# Reading mutations in a minibinder

The target is an AraC effector-binding domain-containing protein from Pseudomonadota.

Target sequence: MNVSQLEGFEVAGFFVRTTNADEMNATNAKIGGLWERFYIEALPKLGESSKVYGLYTNYDSDVSGAYDVFACASNLSSDSLPQLISTKIESGKYLTFSAKGEMPQVVIDLWGEVWRYFDAEDCPHSRAYTTDFEFYKGHDEVEISIALK

Starting binder: MSEEAKRLIKELVEEIKRKVRESVKEEKASKKLLEESLEEIDVIEEVAKEMKNLDYIEYFFGFVLLKLLQKIKNN

Predicted starting complex, target first:
Amino acid sequence: MNVSQLEGFEVAGFFVRTTNADEMNATNAKIGGLWERFYIEALPKLGESSKVYGLYTNYDSDVSGAYDVFACASNLSSDSLPQLISTKIESGKYLTFSAKGEMPQVVIDLWGEVWRYFDAEDCPHSRAYTTDFEFYKGHDEVEISIALK
Amino acid sequence: MSEEAKRLIKELVEEIKRKVRESVKEEKASKKLLEESLEEIDVIEEVAKEMKNLDYIEYFFGFVLLKLLQKIKNN
């Protein structure tokens, strides 16, 4: 777990708007279908330098409200896929959590760690709710970066 | 595509086929569902051979496996 200042950068991908409540109900969940579309349409078209992210942005409020989720990549031109939406991981201070393990469970468990950390009564950090992102780093490694105030 | 990349793709394909066969047997799913799942894996193998960025190949196959196992479990 590490705090750092990140310079913002552009990503492109597909997105859905959802809530944590909807995602806990299999009938209402949208994130799985989002990633399915991404891996079928976008993943085969990644360039050699592209990196894959999950991006959480456009929060209505905190974790209880609606937000946009992008399945997206850096260095992926919207010209190669007309339906791609360009967006940005914002510049700012981030707290980064990391884990190794089997996908997708490692990502699910890592989000659990994130929520427990910020729910702690003595947590020294506050979330900005600007942009938060997953970085798919290696075959079994993921980072979650949470924007801080 | 390099010979190492072709070997990796082949190994991933065989691994997920093995796990799918085991899951079909364990869940007592139909022969039709097994055949459809194996055919889907063959299609995905062809998609993988056209990928320019292999850094994410294992994530791609992991996601494919998860979807197939969920489908088999829900049969």

All structures and outcomes here are computed predictions, with no experimental confirmation.

## Round 1: Y56->W

Binder loop residue Y56 touches target L43, K51, V52 and Y136, hydrogen-bonding to the backbone of the last two. Would tryptophan hold the target more firmly?

Prediction: No, less firmly, so the start remains the working design. No reliable pose emerges, perhaps because the larger ring cannot fit while keeping those bonds.

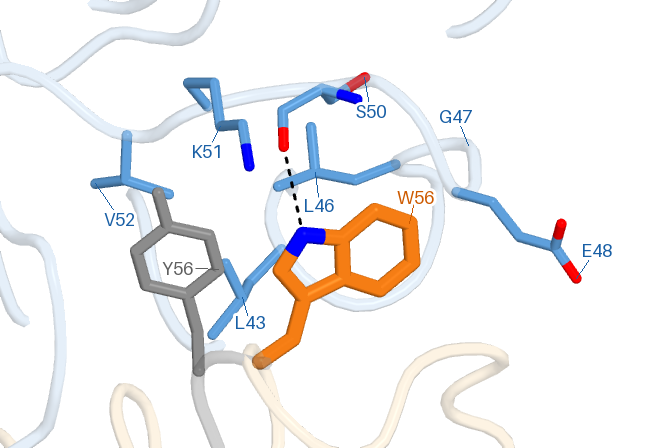
Y56->W near target L43, K51 and V52, with the old side chain gray, the new one orange and target residues blue. Here and below, any dashes link polar atoms that lie close in one sampled model; some don't hold up in repeat predictions, and the text doesn't count them.

## Round 2: N53->K

Binder loop residue N53 lies against target L46, G47 and E48, hydrogen-bonding to the backbone of G47, E48 and S50. Any binding benefit from lysine?

Prediction: None, it's a liability. The binder's placement becomes uncertain; lysine probably cannot reproduce the short amide's bonds.

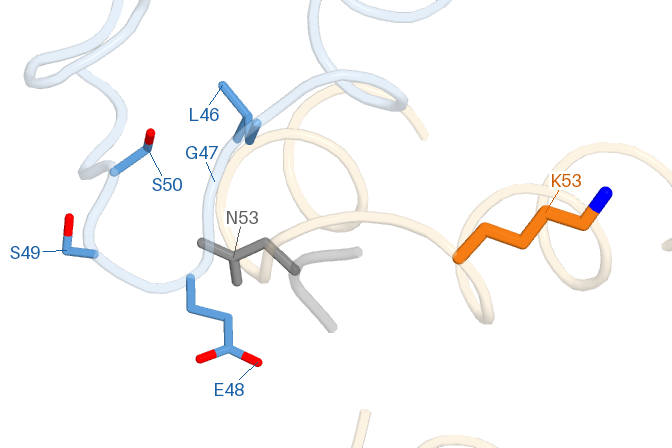
N53->K, overlaid on the earlier pose, near target G47, E48 and S50.

## Round 3: N53->Q

Glutamine keeps the amide that binder N53 offers this target loop. Does the variant bind less or more avidly?

Prediction: Less avidly, again without a dependable pose. Both replacements are longer than asparagine, suggesting that reach matters.

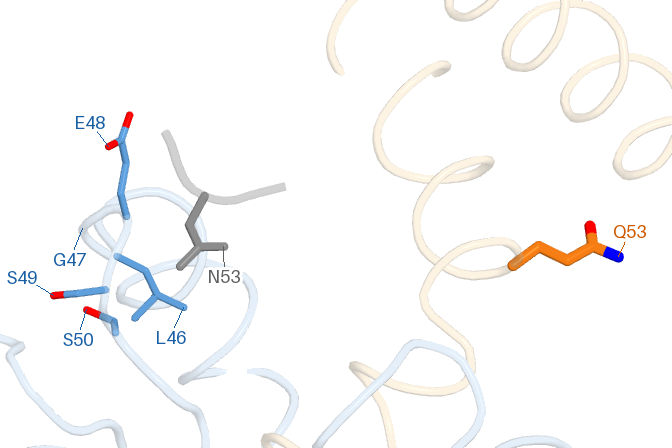
N53->Q, overlaid on the earlier pose, beside target L46 through S50.

## Round 4: Y59->R

Y59, in binder helix 3, contacts target M103, Y136, G138 and H139 and bonds to the backbone of G138 and E141. How does arginine look for binding?

Prediction: Poor; binding deteriorates. The complex is unresolved, and a flexible, charged chain may suit this partly nonpolar patch badly.

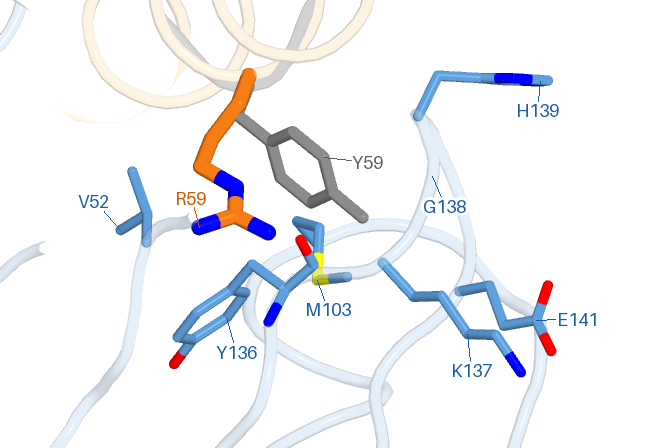
Y59->R, overlaid on the earlier pose, near target M103, Y136 and H139.

## Round 5: F60->W and F63->N

In binder helix 3, F60 touches target Y39 and L43, while F63 rests on target W35, E36 and Y39. Is binding preserved with both mutations?

Prediction: No, it's reduced. No convincing pose appears. Losing the F63 ring may be costly, though this round alone cannot assign blame.

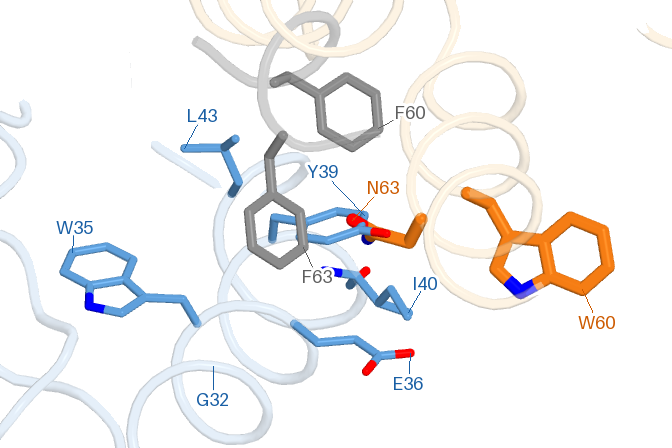
F60->W and F63->N, overlaid on the earlier pose, near target W35, Y39 and L43.

## Round 6: V47->F and F63->Y

V47, in binder helix 2, touches target P44, and binder F63 covers target W35, E36 and Y39. Would these larger replacements grip more firmly?

Prediction: No, about as firmly as before, and neither is kept. Binder Y63 hydrogen-bonds to target E36 but leaves W35, and binder F47 finds no steady partner. Gains and losses may cancel.

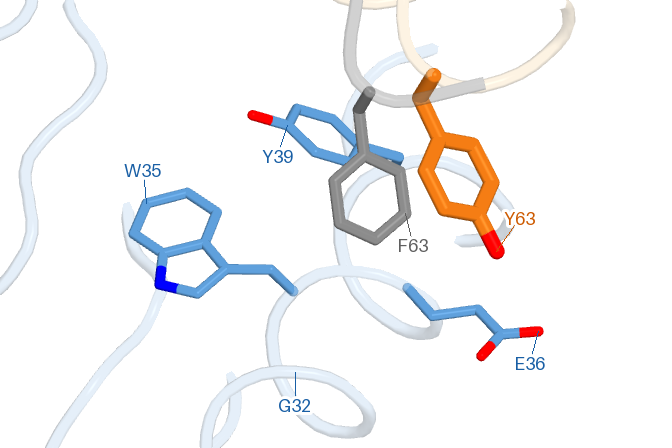
F63->Y beside target W35, E36 and Y39.

## Round 7: F60->W

Binder F60 sits against target Y39 and L43. Any benefit from tryptophan on its own?

Prediction: Yes, a benefit, and W60 enters the working design. It keeps both contacts, reaches target P44 and hydrogen-bonds to the Y39 backbone, plausibly explaining the gain. This points to F63->N as the problem in round 5.

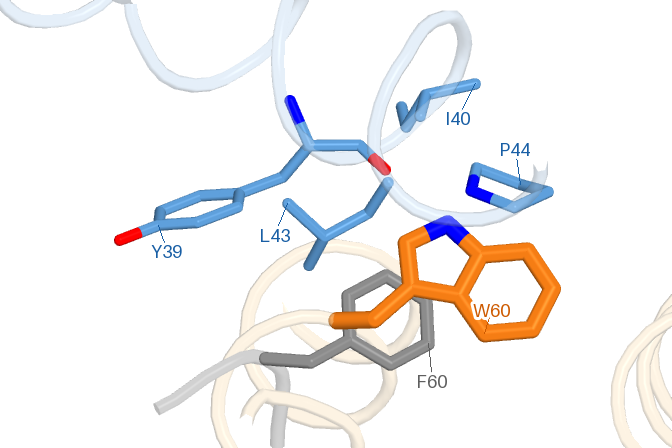
F60->W beside target Y39, L43 and P44.

## Round 8: Y59->N

Binder Y59 now touches target Y39 as well as M103, Y136, G138 and H139. Does an asparagine variant bind less or more avidly than the working design?

Prediction: Far less avidly. No trustworthy pose forms, possibly because this design depends on the ring's broad packing.

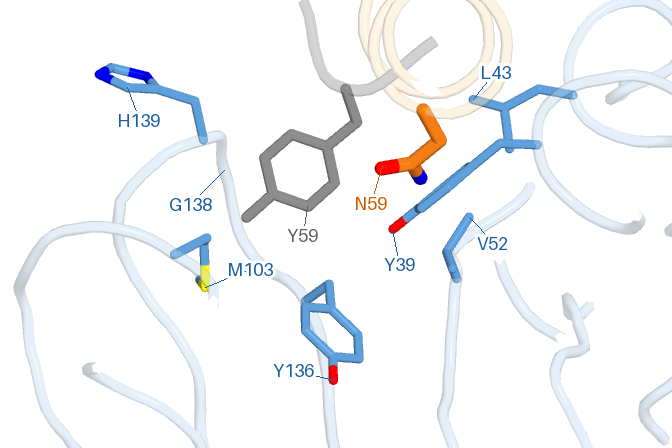
Y59->N, overlaid on the earlier pose, near target Y39, M103 and Y136.

## Round 9: I44->F and Y59->N

I44, in binder helix 2, has no steady target contact, while binder Y59 covers the patch just described. How does changing both look?

Prediction: Promising: binding improves, and both mutations carry forward. Binder N59 touches only target Y39 and H139, and binder F44 makes no lasting contact. Yet F44 is the only difference from round 8. The contacts don't explain this rescue; the ring might adjust how the binder's helices sit together.

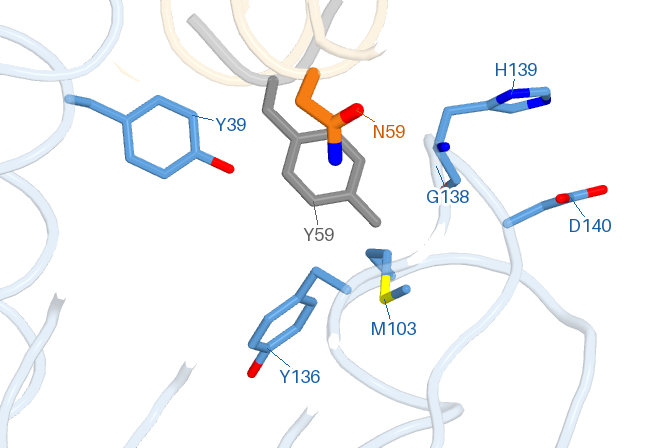
Y59->N near target Y39, G138 and H139.

## Round 10: E58->S and N59->Y

In binder helix 3, E58 hydrogen-bonds to target H139, and N59 touches target Y39 and H139. Is binding preserved with serine and a restored tyrosine?

Prediction: No, it's greatly reduced, and the pose is uncertain. Serine may fall short of H139, or tyrosine may no longer suit a binder carrying F44.

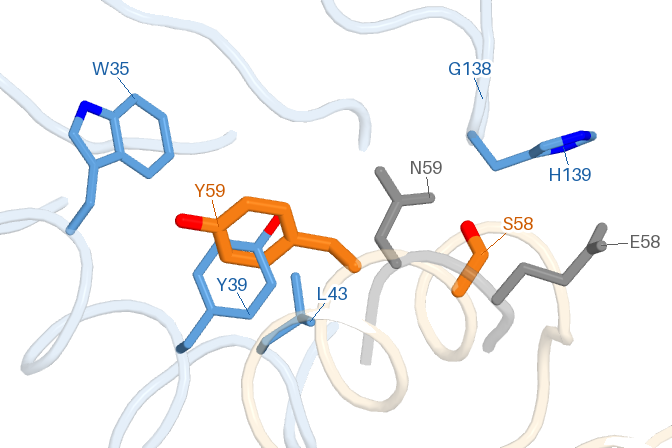
E58->S and N59->Y, overlaid on the earlier pose, near target Y39 and H139.

## Round 11: Y56->F and W60->F

Binder Y56 bonds to the backbone of target V52 and Y136, and binder W60 covers target Y39, L43 and P44. Would two phenylalanines hold more firmly?

Prediction: No, far less firmly, with no credible placement. Position 56 loses its hydroxyl, the likely bonding group, and position 60 gives up its larger ring. Either could contribute.

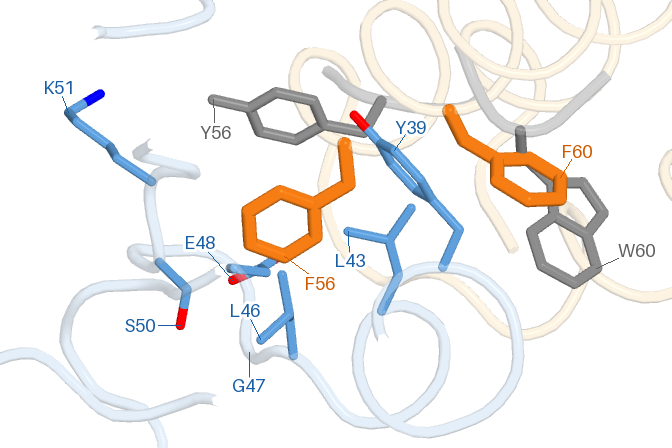
Y56->F and W60->F near target Y39, L43 and K51.

## Round 12: M51->F and E58->P

Binder loop residue M51 touches target P44, and binder E58 bonds to target H139. Any benefit from this pair?

Prediction: None, it's a severe liability. The binder finds no settled position. Proline removes the bonding side chain and may distort helix 3, though F51 may share the blame.

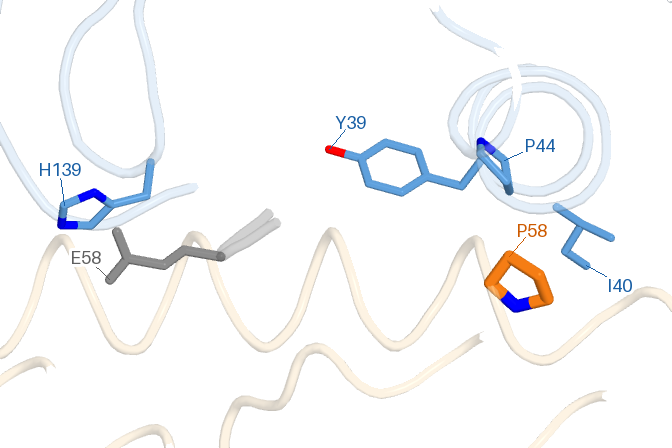
E58->P, overlaid on the earlier pose, with target Y39, P44 and H139.

## Round 13: W60->M and L66->W

Binder W60 contacts target Y39, L43 and P44, while L66, farther along binder helix 3, now has no steady partner. Does the double variant bind less or more avidly?

Prediction: Far more avidly, and it becomes the working design. Binder M60 keeps target Y39 and L43, and binder W66 reaches target P104 and I108. Binder F44 and V47 also gain target E36 and I40, respectively.

The added packing apparently outweighs some lost polar contacts in the binder loop and the approach of binder E40 to like-charged target E36. Neither mutation can be credited alone.

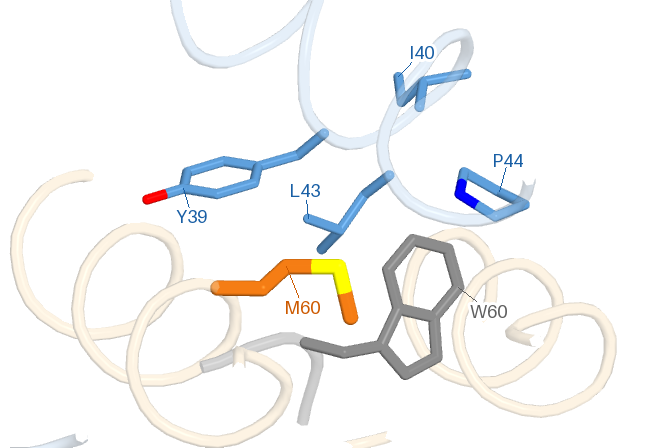
W60->M beside target Y39, I40 and L43.

## Round 14: M51->F

Binder M51 now rests on target L43. How does phenylalanine alone look?

Prediction: Poor; binding deteriorates. F51 touches target L43 and P44, but binder V47 loses P44 and binder M60 loses L43. The rigid ring seems to displace its neighbors.

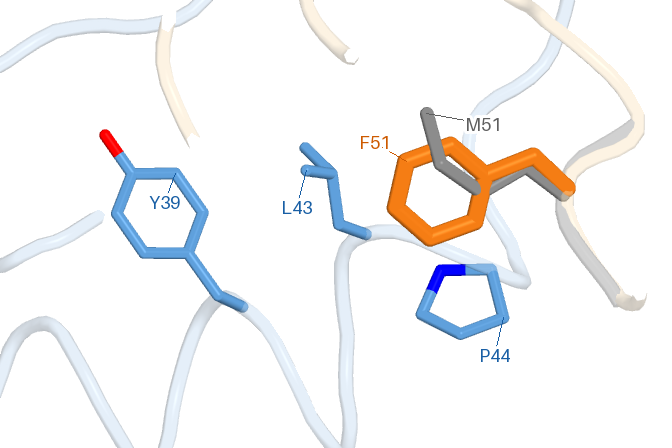
M51->F beside target L43 and P44.

## Round 15: M60->I and W66->M

Binder M60 touches target Y39 and L43, and binder W66 spans target P104 and I108. Is binding preserved when both change?

Prediction: No, it's sharply reduced. I60 keeps the same partners, while M66 loses target I108. The missing ring is a plausible cause, but branched isoleucine may also suit the helix less well.

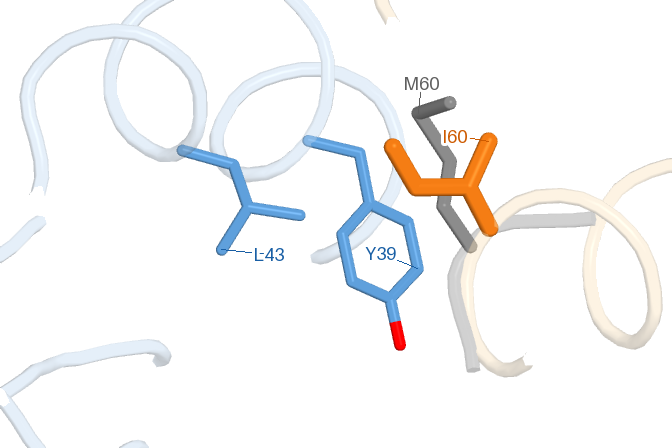
M60->I beside target Y39 and L43.

## Round 16: V47->I and Y56->H

Binder V47 touches target I40 and P44, and binder Y56 still bonds to target V52 and Y136. Would these replacements hold more firmly?

Prediction: No, far less firmly. I47 keeps its partners, but H56 rests only against target V52 and bonds instead to the S50 backbone. Binder N53 also loses target G47. The shorter ring probably shifts the loop, although its effect is not isolated.

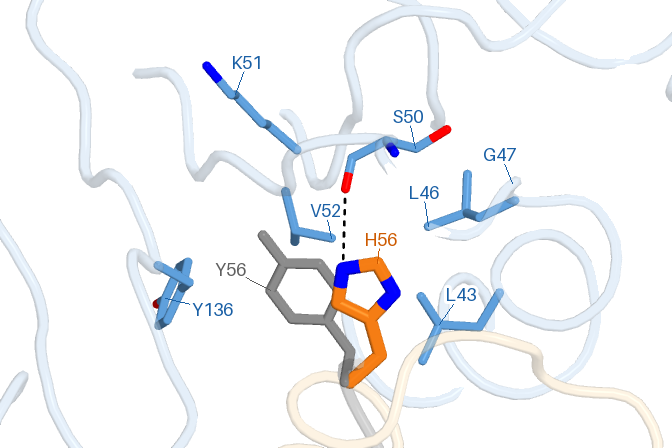
Y56->H near target S50, V52 and Y136.

## What this target wants

The best design comes from round 13 and is predicted to bind far better than the start. It carries I44->F, Y59->N, F60->M and L66->W.

Final binder: MSEEAKRLIKELVEEIKRKVRESVKEEKASKKLLEESLEEIDVFEEVAKEMKNLDYIENMFGFVLWKLLQKIKNN

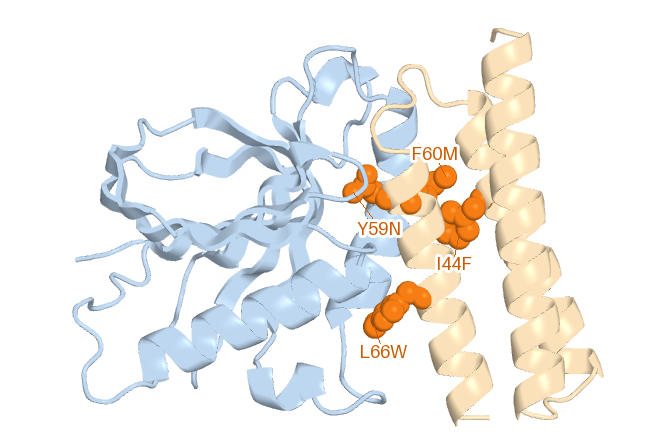
The final complex, with the target pale blue, the binder pale orange and side chains that differ from the start as orange spheres.

In the binder loop, the predictions favor residues that hydrogen-bond to the target backbone: a short amide at 53 for target G47, and tyrosine at 56 for target V52 and Y136.

Along the target helix bearing W35, Y39 and L43, they favor a hydrophobic face of binder F44, V47, M51, M60 and F63, with binder K67 forming a salt bridge to target E36. A large aromatic at binder 66, paired with methionine at 60, extends that face to target P104 and I108. Binder E58 and N59 meet target H139 and G138, though N59 is favored only alongside F44.

The predictions argue against lengthening binder 53, replacing Y56, placing arginine at 59 or phenylalanine at 51, and trading the ring at 63 for a small amide. Changes at binder E58 also fare badly, but are seen only in pairs.